# Side-chain changes in an antibody Fv against an MD-2-related protein

The target is an MD-2-related lipid-recognition domain-containing protein from the repleta group.

Target sequence: MSIYYWLIIVTLATPTWSEHTRVKSIECHSFDPENIHIRSCILKPVGRGVKDVYVVIKLPKEPVTNATVRLELKHRGYDKPVLYSFTVDACRFMSASNRNILANAFYKFLKFDVYTNLNHSCPFTGELIIDHLRFDKNFNFPVRMSLGNYKLMSYWYTYNVLRITIQLNFEITA

Starting Fv, numbered sequentially along each chain: VH: DVQLQESGPSLVKPSQTLSLTCSVTGDSITIQYWSWIRKFPGNRLEYMGFVDYDGGAYYNPSLKSRISITRDTSKNQYYLDLNSVTTEDTATYYCANLLLDYWGQGTLVTVSA VL: DIVLTQSPATLSVTPGNSVSLSCRASQSVYSNLHWYQQKSHESPRLLIKYASTLESGIPSRFSGSGSGTDFTLSINSVETEDFGMYFCQQTDSDPLTFGGGTKLEIK

Structure prediction before any mutation:
Amino acid sequence: MSIYYWLIIVTLATPTWSEHTRVKSIECHSFDPENIHIRSCILKPVGRGVKDVYVVIKLPKEPVTNATVRLELKHRGYDKPVLYSFTVDACRFMSASNRNILANAFYKFLKFDVYTNLNHSCPFTGELIIDHLRFDKNFNFPVRMSLGNYKLMSYWYTYNVLRITIQLNFEITA
Amino acid sequence: DVQLQESGPSLVKPSQTLSLTCSVTGDSITIQYWSWIRKFPGNRLEYMGFVDYDGGAYYNPSLKSRISITRDTSKNQYYLDLNSVTTEDTATYYCANLLLDYWGQGTLVTVSA
Amino acid sequence: DIVLTQSPATLSVTPGNSVSLSCRASQSVYSNLHWYQQKSHESPRLLIKYASTLESGIPSRFSGSGSGTDFTLSINSVETEDFGMYFCQQTDSDPLTFGGGTKLEIK
Repeated sequence: MSIYYWLIIVTLATPTWSEHTRVKSIECHSFDPENIHIRSCILKPVGRGVKDVYVVIKLPKEPVTNATVRLELKHRGYDKPVLYSFTVDACRFMSASNRNILANAFYKFLKFDVYTNLNHSCPFTGELIIDHLRFDKNFNFPVRMSLGNYKLMSYWYTYNVLRITIQLNFEITA
Repeated sequence: DVQLQESGPSLVKPSQTLSLTCSVTGDSITIQYWSWIRKFPGNRLEYMGFVDYDGGAYYNPSLKSRISITRDTSKNQYYLDLNSVTTEDTATYYCANLLLDYWGQGTLVTVSA
Repeated sequence: DIVLTQSPATLSVTPGNSVSLSCRASQSVYSNLHWYQQKSHESPRLLIKYASTLESGIPSRFSGSGSGTDFTLSINSVETEDFGMYFCQQTDSDPLTFGGGTKLEIK
């Protein structure tokens, strides 16, 4: 075996499987701004390749006892198909031992119990808070994704009426 | 392209441990969640559990006392161990990702004396 | 555990005709319901995800509909390669469960 064969083997054996997630922007929208007010919806750069998410949304005076969350992952662009999705009853999800597997994967992956006040079952009162949810170089989605630009859409319903959307825009690069 | 390949014994005696390997190529096992599913005679499918991207595991409650799912990132493999098997554990065993859009070819394991 | 009941157990069809397969859940799974095809000596293949989203590479003659507890897989103009087993599967609640299957066979 020549030295060139060894160099080729070493080069071909070098893994390039790393994915890097770059969060680009966050967008929040209230369909009922008089009763559900978006106080903060911010993506802050906090270091090289590191960003923190801050969301504060004032809830209605009446305690929320019925809530459904639909989450969809899509490529950015017009009329893109859903890549991954789940819909959960937020009250049941927080109190049940038999959670939706994909929803639980995202909940744990995003450390929602640490970075949000979505860490107990209904009722929800006061504010919905996401506080310094961090995206850094070690951030990896729990599902396989090709390179490209994506949006993670969340649709928040109370009493079967859409109230809030929170959209996270990000890119997967080599 | 992602490829999954099951390997292990095709015959196991009752009370022994059934041990299977899933070899993954075309993707790193540290990126996704990886599952085991089995299909019994008579076409009944059962989801057995998964190992997540950081090595934690989830198990179907019906199997929790007998099942272990582990991984070896250096070999890009993950494993099923099912303890104290009986003839009722005879099935075709599949490895797959969490969303079940990539499946191995399956391996038939027969449990008999 | 969520029980998924598929009907009919067997469906005989002449190629070229259209069919519908039913899956009923014992409680609401919202749209967390998926459809698989399994031909003899093959692994299951994902056809429809999240009740109605066609998986990449699956022919457009397959479609899915429904939400909550009642779901339908439709095959327009069945082709000979479509014969085999069809399973629904839910991801709403632990443990993940599958339906008992519908066998699609030539009439």

All structures here, and all verdicts on binding, are computed rather than measured.

## Light D92A/D94E

Given light D92A/D94E, predicted binding drops sharply. In CDR-L3, light D92 forms a salt bridge with target R92, and both aspartates pair their backbones with the target's N98–N100 loop. Alanine cannot keep the bridge, and the longer glutamate may disturb the pairing, but the candidate yields no reliable structure to test either idea.

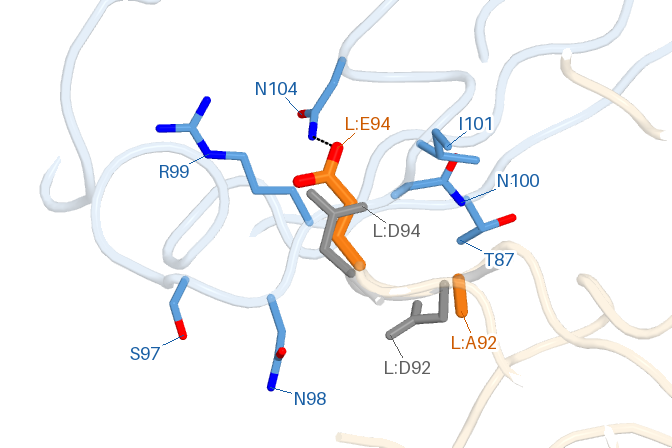
Light D92A/D94E near target N98, R99, N100 and I101, with old side chains gray, new ones orange and target residues blue. These views use one predicted model apiece and draw its polar contacts as dashes; a bond that most other predictions lack is treated as absent in the text.

## Heavy Q32Y and light Y50H

Carrying heavy Q32Y and light Y50H, the Fv is predicted to bind worse than the working design, still the starting sequence. Heavy Y32 extends a contact with target R144 to P142 and V143. Light H50 retains the tyrosine's contacts with target Y84 and S85. Its smaller ring may cover them less well, but the contacts show no clear cause.

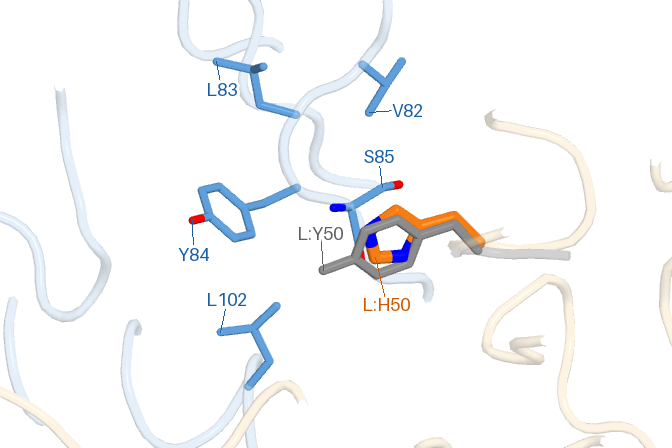
Light Y50H beside target Y84 and S85.

## Heavy Q32E

In the heavy Q32E variant, the modelled bond with the target is much weaker than in the working design. The glutamine, in CDR-H1, rests against target R144. Although glutamate offers a complementary charge, the complex cannot be modelled with confidence, and the reason remains open.

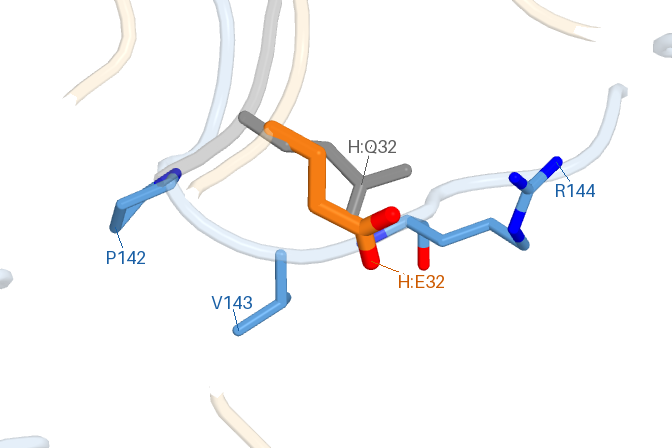
Heavy Q32E near target P142, V143 and R144.

## Heavy I31Y and light S93W

With heavy I31Y and light S93W, computed binding falls steeply. Heavy I31 only grazes target F141–V143, while light S93 lies against target N98. No dependable binding mode emerges. Crowding by either large ring is plausible.

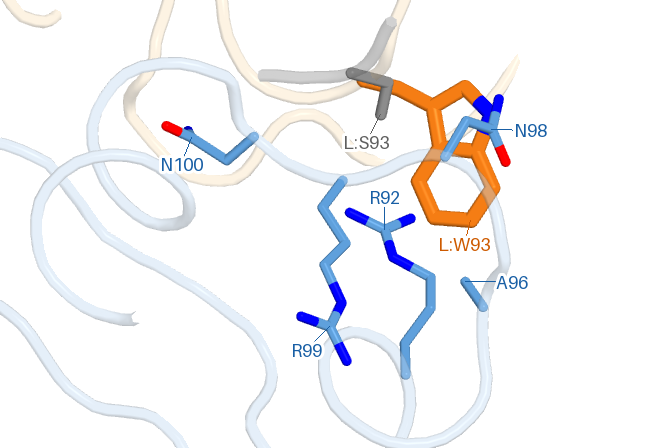
Light S93W near target R92, N98 and N100.

## Light L33F

Carrying light L33F, the Fv is expected to bind far better, and it becomes the working design. Neither side chain at this CDR-L1 position keeps lasting contact with the target, although light Y50 now reaches target V82. The effect is presumably indirect, with the phenylalanine perhaps adjusting how neighbouring loops sit.

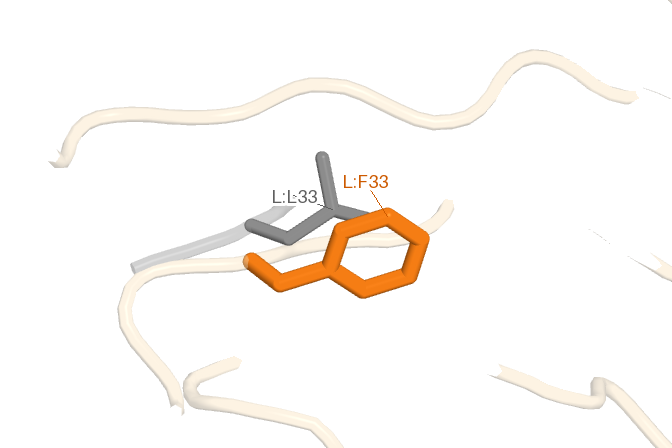
Light L33F, with no target residue near enough to draw.

## Heavy L99G

In the heavy L99G variant, predicted association is far weaker. The leucine, in CDR-H3, leans on target Y84, whereas the glycine candidate finds no convincing orientation. Removing the side chain probably sacrifices that contact and loosens the loop.

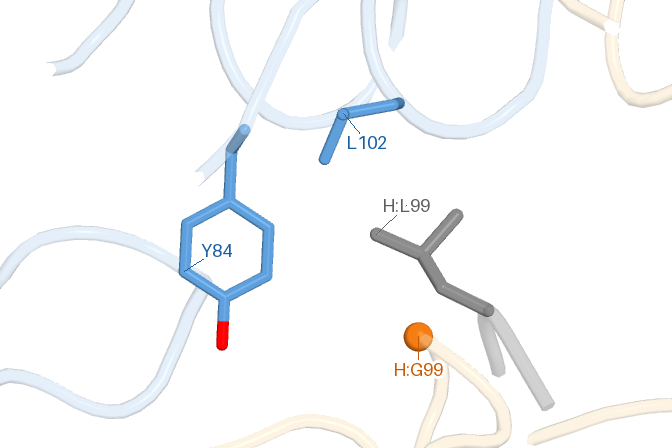
Heavy L99G near target Y84 and L102.

## Light K49W

Given light K49W, modelled binding drops heavily. This framework lysine donates hydrogen bonds to the backbone of target V82 and L83. Tryptophan spreads over target V82–S85 without those bonds. Neighbouring light Y50 shifts toward target F86 and T87, losing its backbone bond to S85. The bulk seems to disturb the fit along this strand.

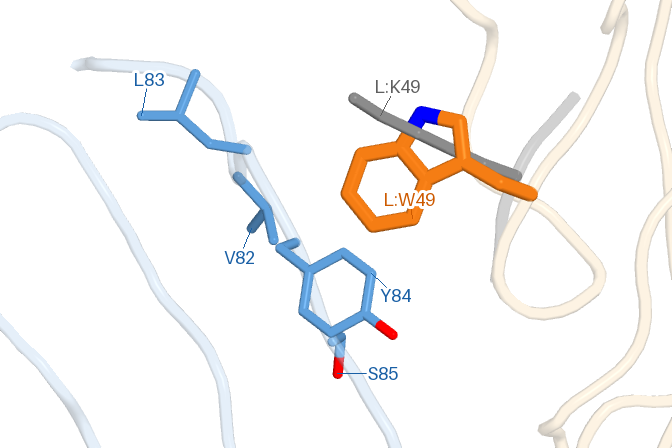
Light K49W against target V82, L83, Y84 and S85.

## Light K49M/Y50N/T53N

Carrying light K49M/Y50N/T53N, the Fv is computed to bind worse than the working design. Light M49 touches target Y84 but cannot make the lysine's hydrogen bonds. Light N50 keeps the bond to target S85 while giving up packing on V82 and Y84. Light position 53 stays peripheral, so the first two changes are the likelier causes.

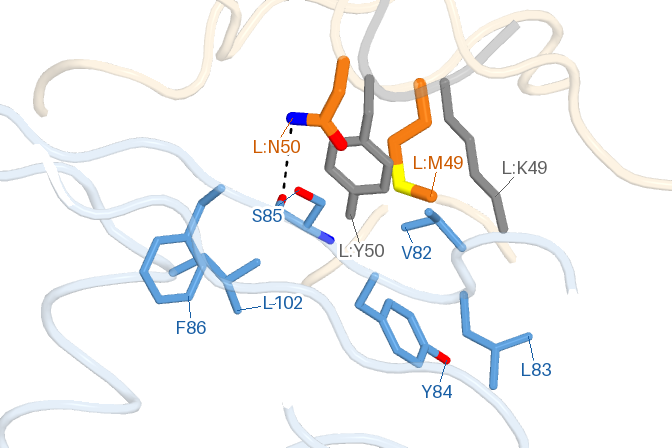
Light K49M/Y50N beside target V82, L83, Y84 and S85.

## Heavy I31R and light D94S

In the variant with heavy I31R and light D94S, the predicted bond is stronger, and both changes join light L33F in the working design. Heavy R31 preserves the isoleucine's contact with target W17 and adds a salt bridge to E19. Light S94 stays against target I101 and trades packing on N98 for backbone bonds to N98 and R99, which the starting design also has. Either change could account for the gain.

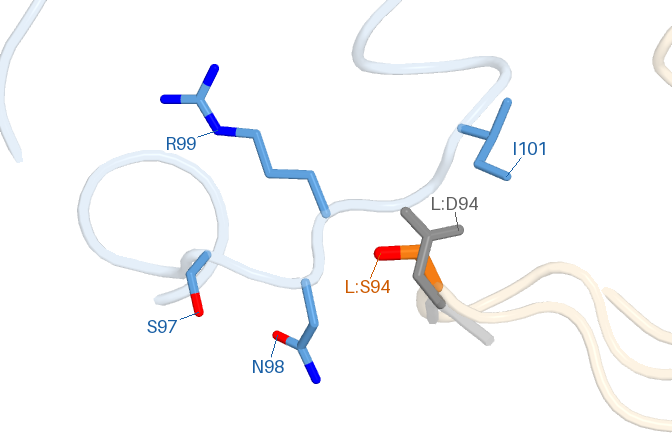
Light D94S beside target N98, R99 and I101.

## Heavy Y33W and light N32Y

With heavy Y33W and light N32Y, expected binding declines sharply. Heavy W33 adds target K108 and F109 to the existing contacts with A105 and P142. Light Y32 keeps the backbone bond to target T87 and also covers S85 and F86. However, light K49 loses both bonds to the target backbone, and light Y30 leaves target T87. The larger rings may gain their contacts at the expense of more valuable ones.

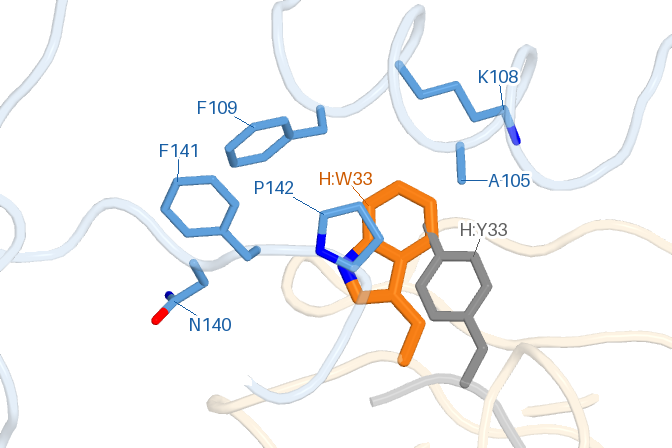
Heavy Y33W among target A105, K108, F109 and P142.

## Heavy L98F and light K49Y/Y50W

Carrying heavy L98F and light K49Y/Y50W, the Fv is predicted to bind far worse. Heavy F98 reaches beyond target I101 to L102 and A105. Light Y49 scarcely meets the target, and light W50 lies over target Y84, S85 and L102. The hydrogen bonds to the backbone of target V82, L83 and S85 all disappear, a loss that added hydrophobic surface apparently cannot repay.

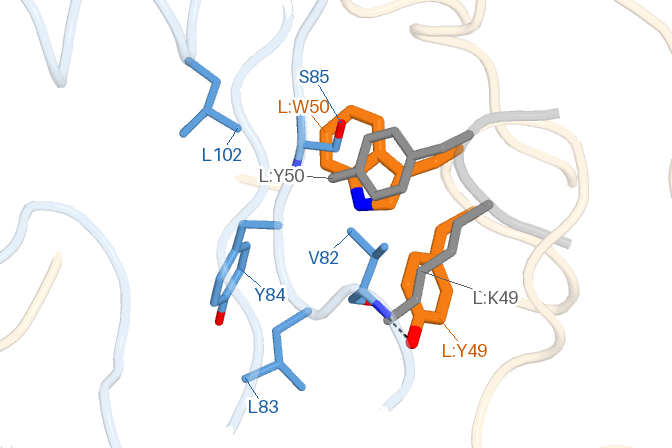
Light K49Y/Y50W near target L83, Y84, S85 and L102.

## Light Y30R/Y50I

In the light Y30R/Y50I variant, the computed interaction is much weaker. Light R30 remains on target T87 and gains a salt bridge to D89. Light I50 still touches target V82 and S85, but loses Y84 and the backbone bond to S85. Those losses may outweigh the new ion pair, though neither change is tested alone.

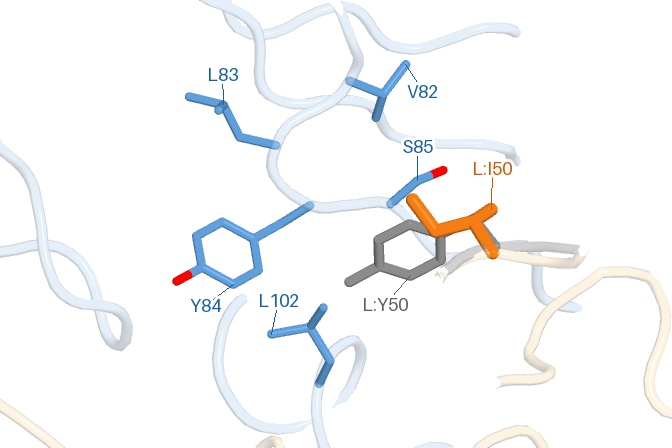
Light Y50I beside target V82, Y84 and S85.

## Light N32I

Given light N32I, predicted binding falls markedly. The asparagine hydrogen-bonds to the backbone of target T87, whereas isoleucine offers only packing on S85 and F86. Light K49 also loses its bond to target V82, and light S94 its contact with target I101. The strand probably needs a polar partner here.

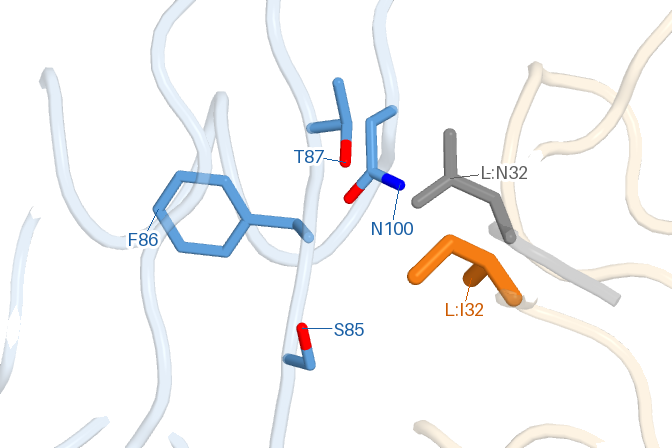
Light N32I near target S85, F86 and T87.

## Heavy Q32Y/L99T and light Y30F

Carrying heavy Q32Y/L99T and light Y30F, the Fv is modelled to bind better, and all three changes are kept. Heavy Y32 again extends from target R144 to P142 and V143. Heavy T99 keeps target Y84 but releases L102, and light F30 broadens its contact from target T87 to V88 and D89. Light K49 loses its bond to target V82.

Wider packing may explain the gain, though no change is isolated. The presence of heavy Q32Y here suggests that light Y50H is the liability in their earlier pairing.

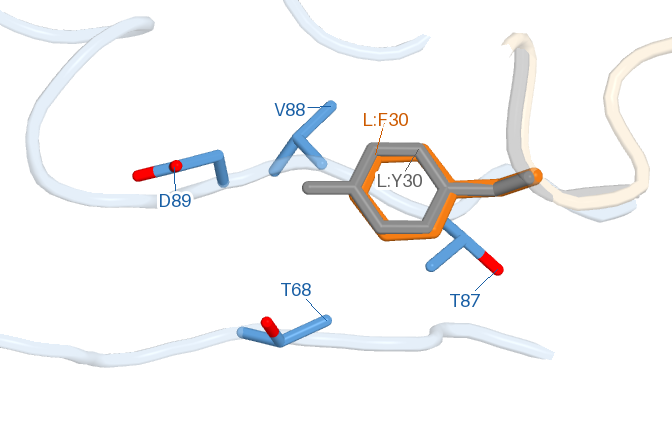
Light Y30F against target T87, V88 and D89.

## The resulting Fv

This last candidate is the best overall, and is predicted to bind far better than the start. It carries heavy I31R/Q32Y/L99T and light Y30F/L33F/D94S.

Final sequence: VH: DVQLQESGPSLVKPSQTLSLTCSVTGDSITRYYWSWIRKFPGNRLEYMGFVDYDGGAYYNPSLKSRISITRDTSKNQYYLDLNSVTTEDTATYYCANLTLDYWGQGTLVTVSA VL: DIVLTQSPATLSVTPGNSVSLSCRASQSVFSNFHWYQQKSHESPRLLIKYASTLESGIPSRFSGSGSGTDFTLSINSVETEDFGMYFCQQTDSSPLTFGGGTKLEIK

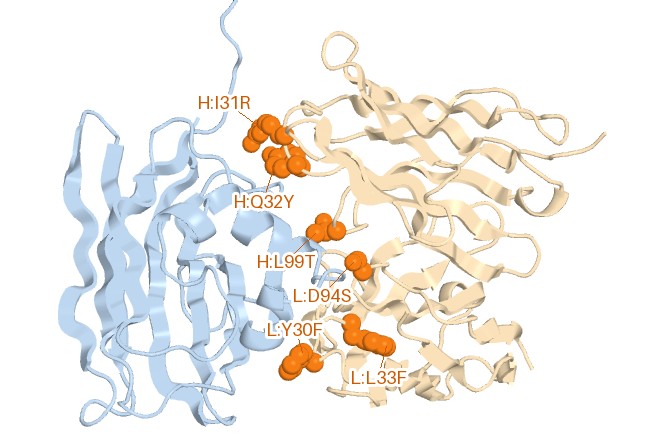
The whole final complex, with the target pale blue, the Fv pale orange and the changed side chains as orange spheres.

## What the target asks of a binder

Along target V82–D89, the predictions favor hydrogen bonds to the backbone combined with aromatic packing. Light K49, Y50 and N32 supply the bonds, while light Y50 and F30 supply the rings. Phenylalanine at light 33, which makes no steady contact, is the only change shown to help on its own.

At target N98–I101, the favored design pairs backbones through CDR-L3, with small serines at light 93 and 94 and an aspartate at light 92 facing target R92. Heavy F50, heavy L98 and light L96 give target I101 hydrophobic cover. Combined changes also support a cation at heavy 31 for target E19, and a tyrosine at heavy 32 over target P142–R144, where heavy D27 provides a salt bridge. Heavy 99 appears to need a side chain that reaches target Y84, as leucine and threonine do.

The predictions disfavor glycine at heavy 99, glutamate at heavy 32 and every candidate that replaces light N32, K49 or Y50. Above all, they argue against adding bulk at the cost of hydrogen bonds to the target's strand.